# A minibinder against an AbrB-family DNA-binding protein

The target is an AbrB/MazE/SpoVT family DNA-binding domain-containing protein from Bacillaceae, and the sequence here may be one domain of it.

Target sequence: MSNNVIIKDILKINLNGQLYIPKAIRNFLPFKEGEMVSVYQKGSDIIIEKSLKENIYNNCVFHFGGITIPAEIRKLQKIDHKSLLAMELSIGGEKLILRK

The site consists mainly of strands and loops. There the target presents the rings of Y20, H63 and F64, along with polar Q18 and T68 and charged K23, R26 and E33. The binder, a 74-residue helical protein, meets this surface with its first two helices and the loop between them.

Starting binder: SDAEKDRAAAHIVNMGIGALENEDAEGYDVGSIVAYFKKQSPSMRRRLRRAFERHLRRNPGDEIGRALLDALRQ

Computed backbone of the complex, before any changes:
């Protein structure tokens, strides 16, 4: 069982697949403007974490407090701008987790 | 490559417009987003301007996109 902290109970991505991280949480995450973060699936979860790896195929660029969820992931997870998601912070504050 | 840079510019444009529409993007306004654009290389700034112009042709009623482009031109 996960000990993640729920950050937002209800989150919606916009029409372009974008989400934005609340400012209060942004300051604790190692995400910097213009730098890469990794966005990938783990089961039915979408994981967002600092990119420290050579795997550039999962990387998205962090801009203005936000990211775009890759379209392939949105298709596979069957989410769109109408889907209600929860945003959670992992133990240690290193990852964001998006859940339906 | 030029295609990759054009995609990056389009992405930055979309994220900037989205930030001004989203309550969770606290701390971002027209001025701060334009300041970020102006720190980019001359080549990227030209690509950003083109991406904004393309966006506004496809979405002529986008008041937020218009405000950002107008501010970038100053």
């Amino acid at each position: 069982m996960s000990n993640n902290v729920i950050i937002k109970d209800i989150l919606k991505i916009n029409l372009n697949g974008q989400l934005y991280i609340p400012k209060a949480i942004r300051n604790f995450l190692p995400f910097k403007e213009g730098e890469m973060v990794s966005v990938y699936q783990k089961g039915s979860d979408i994981i967002i974490e600092k990119s420290l790896k050579e795997n550039i195929y999962n990387n998205c660029v962090f801009h203005f407090g936000g990211i775009t969820i890759p379209a392939e992931i949105r298709k596979l997870q069957k989410i769109d701008h109408k889907s209600l998601l929860a945003m959670e912070l992992s133990i240690g504050g290193e990852k964001l987790i998006l859940r339906k | 490559s030029d295609a990759e840079k054009d995609r990056a510019a389009a992405h930055i444009v979309n994220m900037g417009i989205g930030a001004l529409e989203n309550e969770d993007a606290e701390g971002y306004d027209v001025g701060s987003i334009v300041a970020y654009f102006k720190k980019q290389s001359p080549s990227m700034r030209r690509r950003l301007r083109r991406a904004f112009e393309r966006h506004l042709r496809r979405n002529p009623g986008d008041e937020i996109g218009r405000a950002l482009l107008d501010a970038l031109r100053q």

All structures and effects described here come from comparing computer predictions, and none has been measured. Each step makes one or two mutations in the working design, meaning the best binder so far, and is judged against it.

## The helices beside target H63 and F64

Step 1 changes Y to I at position 36, in helix 2, and scores below the working design. The tyrosine rests against target E33, H63 and F64, whereas the isoleucine variant cannot be placed reliably. A short, branched side chain may be unable to span the same surface, and the binder keeps Y36.

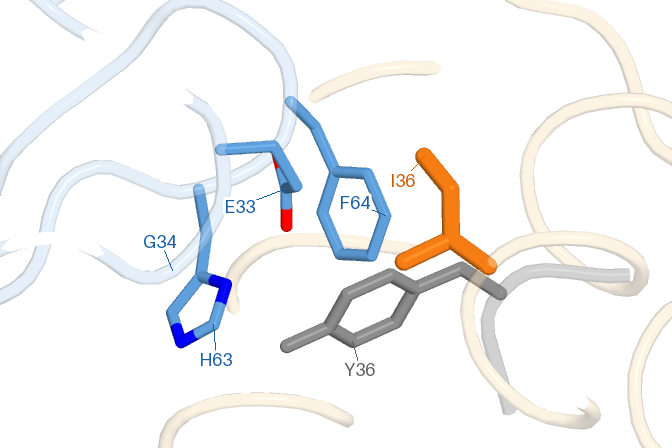
Y to I at position 36, with the old side chain in gray, the new one in orange, and target E33, G34, H63 and F64 in blue. The close-ups each come from a single predicted structure, whose polar contacts are dashed; only those that persist from model to model count as bonds in the text.

Step 2, I to M at position 12 in helix 1, is predicted to strengthen binding greatly. Isoleucine touches target H63 and F64, while methionine touches only H63, so the contacts do not explain the gain. Perhaps an unbranched, flexible chain sits more comfortably in this helix. M12 joins the working design.

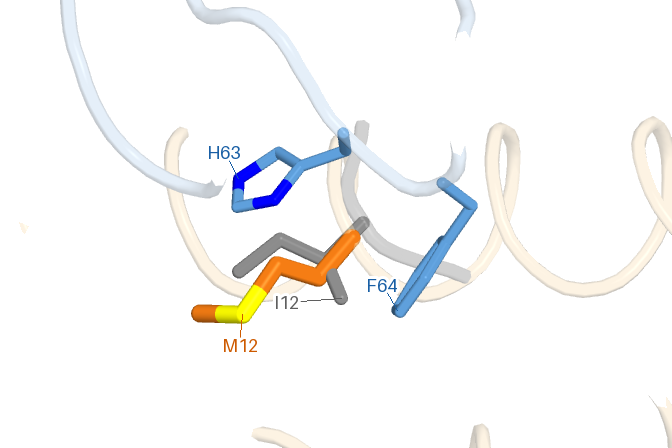
I to M at position 12, beside target H63 and F64.

In step 3, M to I at position 15 comes out far behind in the prediction. This helix 1 methionine lies among target Q18, Y20, H63, F64, G66 and I67, with a backbone hydrogen bond to Y20. Isoleucine keeps everything except the contact with I67, which suggests that methionine's reach and shape matter as well as its hydrophobicity. M15 stays.

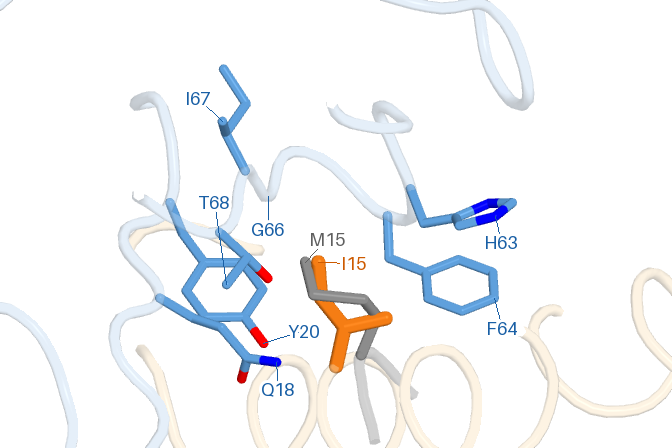
M to I at position 15, among target Q18, Y20, H63, F64, G66 and I67.

Step 4 changes F to L at position 37, in helix 2, and scores about level with the working design. Either residue leans on target F64, so a ring seems dispensable here. Binder M15 loses touch with target F64, and binder E26 with target K23, at no evident cost. The mutation is not carried forward.

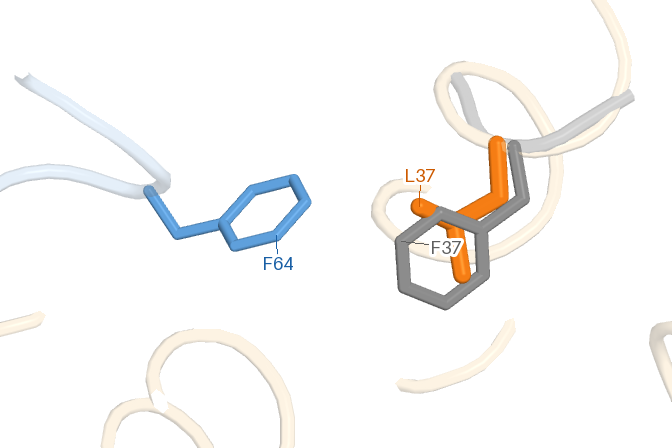
F to L at position 37, next to target F64.

Step 5 pairs N to H at position 22, in the loop, with I to V at position 33, in helix 2. The pair is computed to be unfavorable. Histidine keeps the contact with target Y20 and adds a hydrogen bond to the backbone of target K12, while valine still meets target F64. Binder A19 also reaches F64, but binder D24 loses its backbone hydrogen bond to target R26. New contacts evidently need not add up to a better interface, and both mutations are dropped.

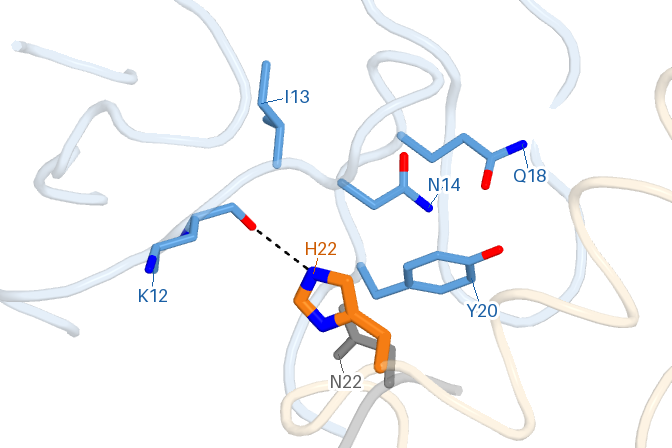
N to H at position 22, near target K12, Q18 and Y20.

Step 6 combines H to S at position 11 with R to D at position 58, and is predicted to weaken binding. In helix 1, the histidine lies against target V61 and hydrogen bonds to target T68, whereas serine only grazes target H63. Position 58, in helix 3, has no lasting target contact either way. Losing the histidine is the likelier cause, though the charge reversal could contribute. Neither mutation is kept.

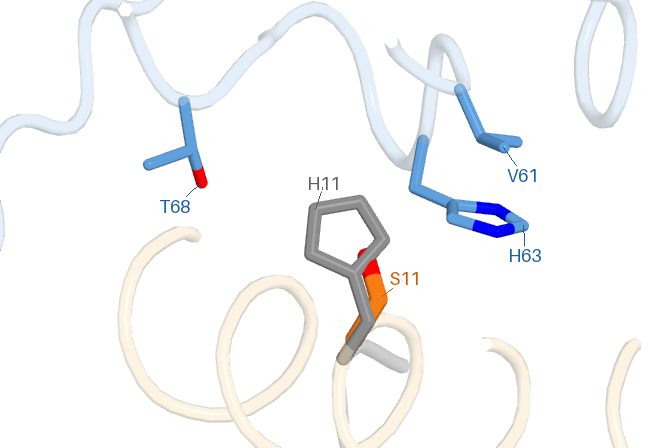
H to S at position 11, with target V61, H63 and T68.

With Y to L at position 36, step 7 scores far below the working design. Leucine still touches target E33 and F64 but no longer reaches H63. The broad tyrosine ring appears to bridge this patch in a way that a smaller aliphatic group cannot, and it remains in place.

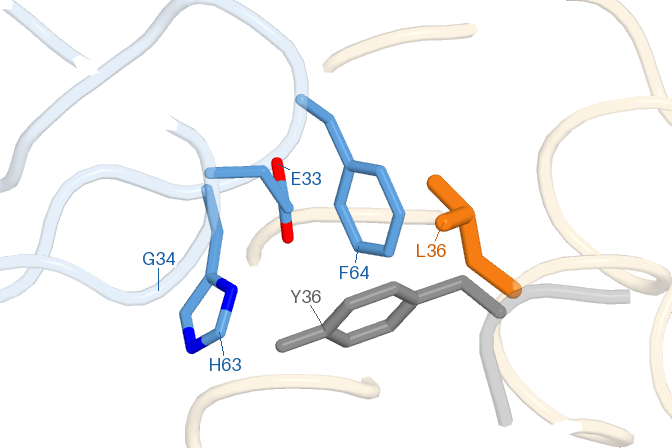
Y to L at position 36, facing target E33, H63 and F64.

## Helix 1 and the loop around target Y20

Step 8 changes G to V at position 18, in helix 1, and Y to I at position 28, in the loop. Together they are predicted to diminish binding sharply. The glycine skims target N14, Q18 and Y20, and the tyrosine lies on target F64, but the variant has no dependable bound arrangement. Valine may crowd a spot where the helix passes close to the target, although this step cannot separate the mutations. The working design is unchanged.

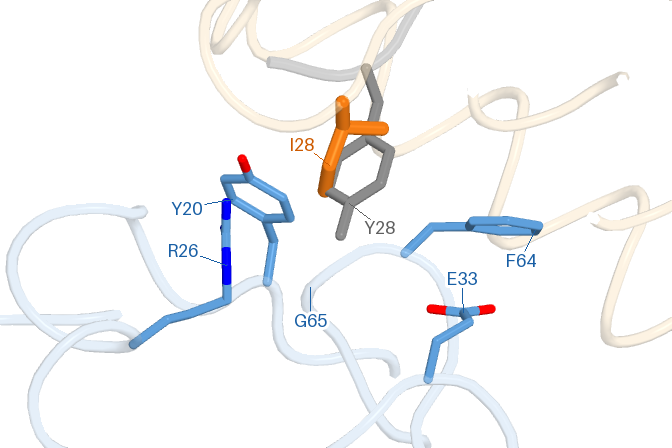
Y to I at position 28, with target Y20, R26, E33, F64 and G65.

Step 9 introduces M to Y at position 15 and E to Y at position 26, a combination computed to be strongly unfavorable. Beforehand, the methionine fills the middle of the site, and the loop glutamate touches target K23 and makes a backbone hydrogen bond to target R26. Afterward, the binder's placement is uncertain. A rigid ring may fit poorly where methionine can bend, but either tyrosine could be responsible, and both are discarded.

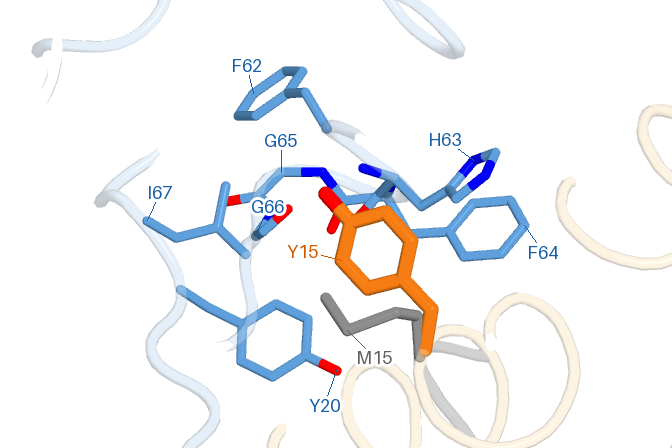
M to Y at position 15, overlaid on the earlier design's pose near target Y20, H63, F64 and I67.

In step 10, N to S at position 22 and Y to I at position 28 come out ahead in the prediction. Both smaller loop residues keep their partners, serine against target Y20 and isoleucine against target F64. Binder D24 gives up its salt bridge to target K8 and its backbone hydrogen bond to target R26, and binder E26 leaves target K23, so the contacts offer no clear reason for the gain. Both mutations enter the working design. Since I28 is tolerated here, suspicion for step 8 falls mainly on V18.

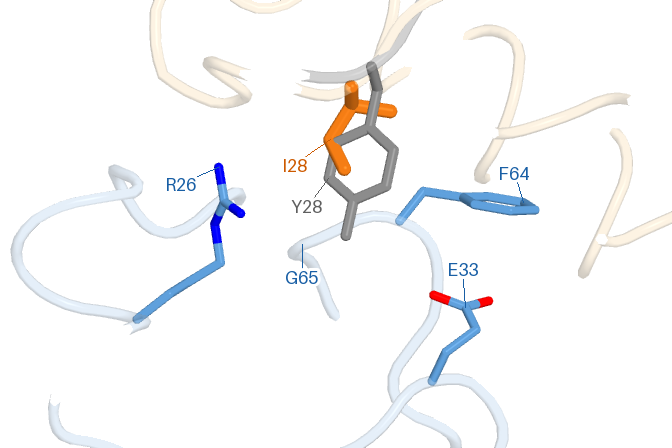
Y to I at position 28, near target R26, E33, F64 and G65.

Step 11 makes D to N at position 24 and I to Y at position 28, leaving the prediction essentially unchanged. Asparagine stays against target Y20 and P22 and adds a hydrogen bond to the Y20 backbone, while tyrosine keeps the contact with target F64. Binder H11 gains a hydrogen bond to the backbone of target V61, and binder E26 a salt bridge to target R26, but binder A25 slips off target Y20. The new polar bonds may merely repay the cost of displacing water. Neither mutation is retained.

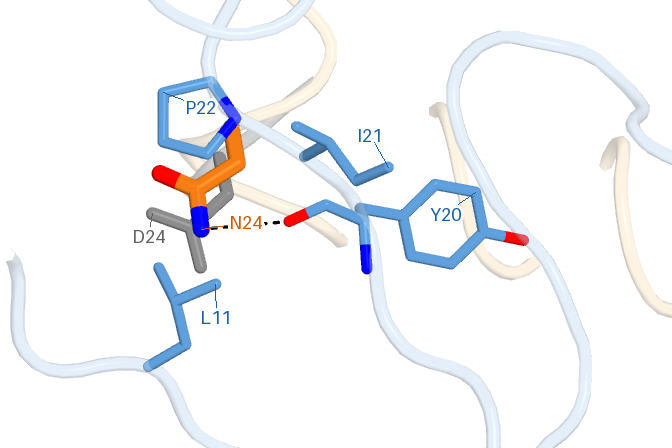
D to N at position 24, beside target L11, Y20, I21 and P22.

Step 12, M to D at position 15 with Y to H at position 36, is predicted to weaken binding greatly. Both original residues help cover target H63 and F64, and without them no trustworthy pose emerges. Burying a short, charged aspartate in methionine's place is probably costly, though the histidine's share is unknown. The binder keeps M15 and Y36.

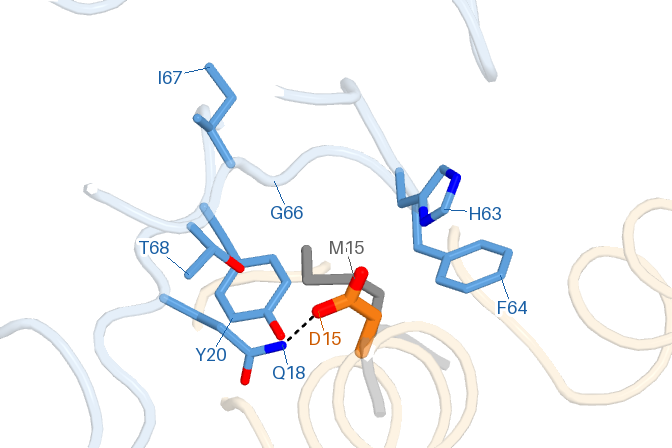
M to D at position 15, among target Q18, Y20, H63, F64 and I67.

For step 13, I to Y at position 28 accompanies R to Q at position 45, and the result is computed to be about neutral. Tyrosine keeps the contact with target F64, touches target G65 and hydrogen bonds to its backbone. Position 45, in helix 3, makes no consistent target contact with either side chain. Once more, extra hydrogen bonding brings no apparent benefit, so I28 and R45 stay.

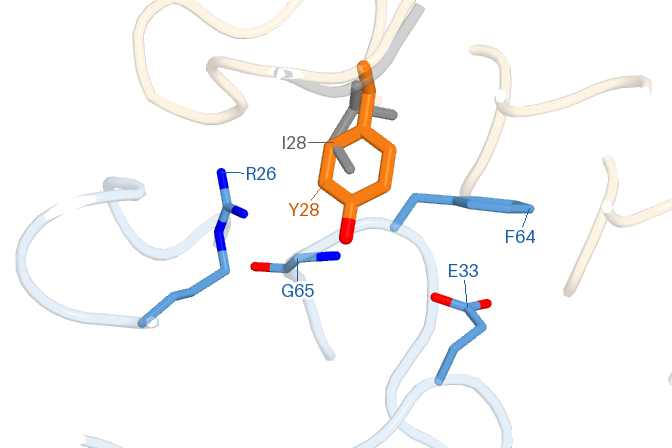
I to Y at position 28, with target R26, E33, F64 and G65.

## The helical faces opposite target Q18, E33 and F64

Step 14 changes Y to M at position 36 and comes out behind in the prediction. Like leucine, methionine holds on to target E33 and F64 but misses H63. Flexibility apparently cannot replace the tyrosine's flat surface, and Y36 is kept.

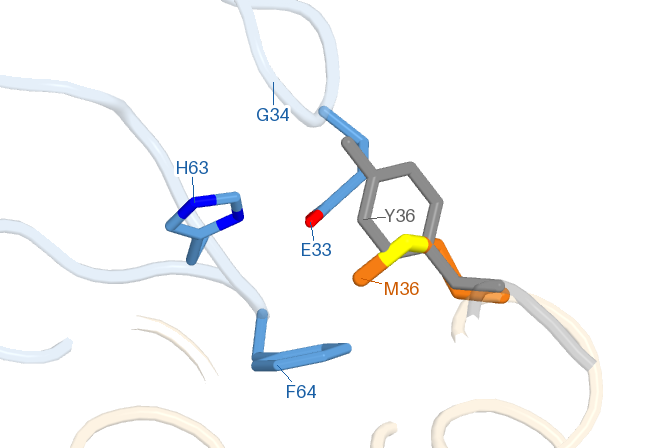
Y to M at position 36, facing target E33, H63 and F64.

Step 15 brings N to S at position 14 and F to M at position 37, which together are predicted to boost binding. In helix 1, the asparagine only brushes target Q18 and Y20, whereas serine hydrogen bonds to Q18. In helix 2, methionine takes over the contact with target F64, which binder M12 now also touches. The gain could reflect the new bond, a better fit around F64, or both. The working design takes both mutations.

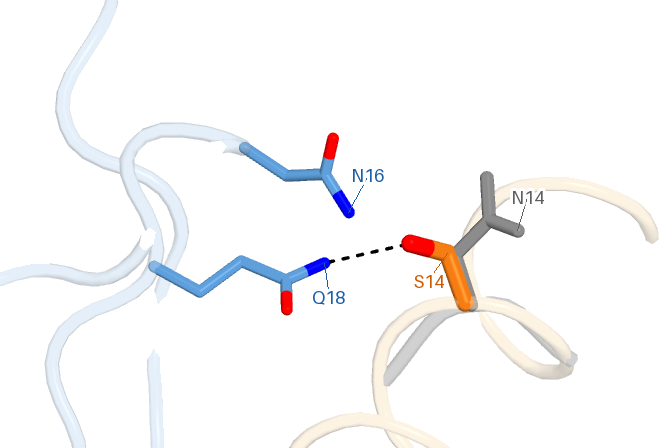
N to S at position 14, near target N16 and Q18.

Step 16, I to V at position 33 alone, scores about the same as the working design. Both side chains rest on target F64, so isoleucine's extra carbon seems to matter little. This hints that H22 causes the setback in step 5, although the surrounding sequence now differs. I33 remains.

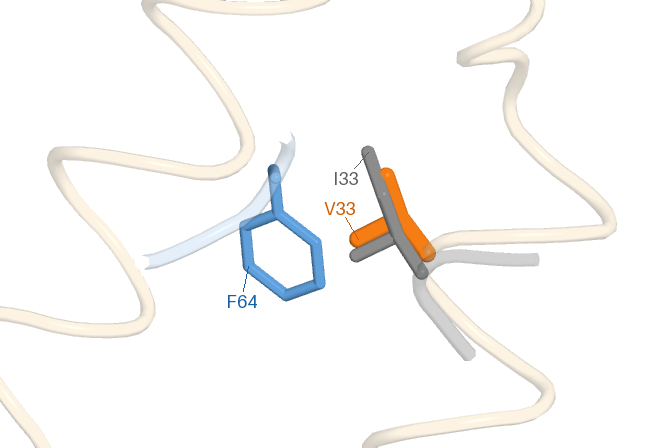
I to V at position 33, against target F64.

In step 17, G to V at position 18 and Y to Q at position 36 score far below the working design. Valine presses on target Y20, and neighboring binder A19 loses its backbone hydrogen bond to that residue, as though the helix were nudged away. Glutamine retains target E33 and F64 but loses H63. Renewed contacts from binder M15 to target F64, and from binder D24 to target K8 and R26, do not compensate. Either mutation could do the damage, and neither is kept.

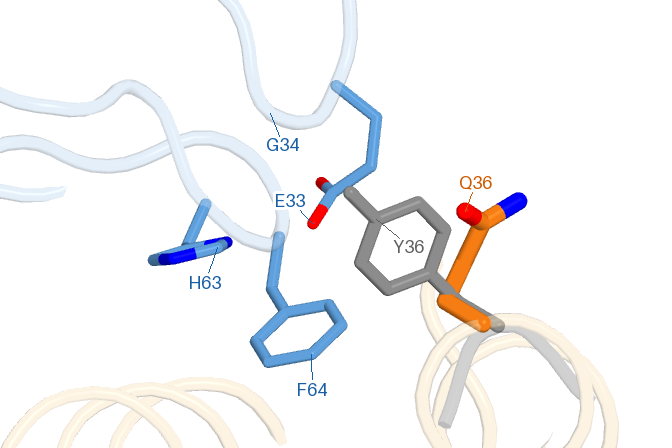
Y to Q at position 36, beside target E33, H63 and F64.

Step 18 changes E to Q at position 26 and I to Y at position 33, and is computed to be highly unfavorable. In the working design, the glutamate makes a backbone hydrogen bond to target R26 and the isoleucine sits against target F64. The variant cannot be positioned with confidence. Tyrosine may be too bulky for a space that suits isoleucine or valine, though the lost charge could also matter. Both mutations are set aside.

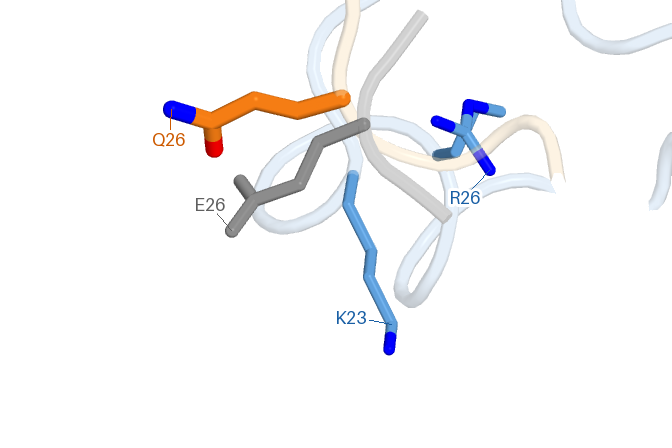
E to Q at position 26, overlaid on the earlier design's pose near target K23 and R26.

## The whole interface

The best design in the series is the one from step 15. It carries M12, S14, S22, I28 and M37, scores far above the starting binder, and has a confidently predicted interface.

Final binder: SDAEKDRAAAHMVSMGIGALESEDAEGIDVGSIVAYMKKQSPSMRRRLRRAFERHLRRNPGDEIGRALLDALRQ

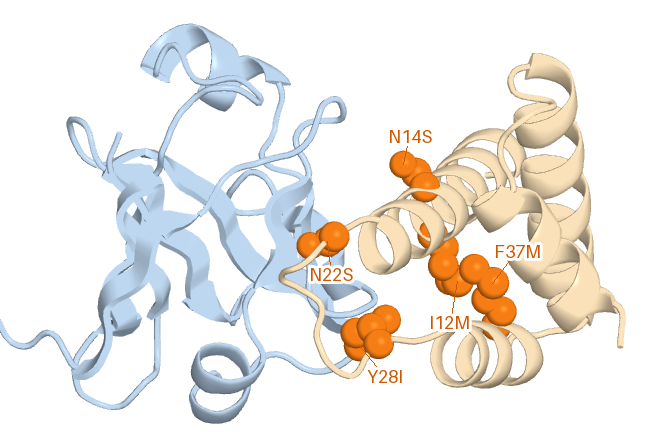
The final complex, with the target in pale blue, the binder in pale orange, and side chains that differ from the start as orange spheres.

The predictions favor a binder that fits closely around target Y20, H63 and F64. On helix 1, that means long, flexible methionines at positions 12 and 15, where isoleucine fares far worse. Paired mutations also suggest keeping a histidine at 11 to reach target T68, a serine at 14 to bond with target Q18, and a glycine at 18 to leave room beside target Y20.

On helix 2, the predictions favor tyrosine at 36, spanning target E33, H63 and F64, with moderately sized hydrophobic residues against F64: isoleucine or valine at 33, and methionine at the more permissive 37. In the loop, a small serine at 22 appears suitable, while 28 accepts isoleucine or tyrosine.

The changes to avoid are replacing binder M15 or Y36 and, probably, adding bulk at 18 or 33. Extra hydrogen bonds or salt bridges from the loop bring no predicted gain in the variants tried, so the fit of the central side chains deserves attention first.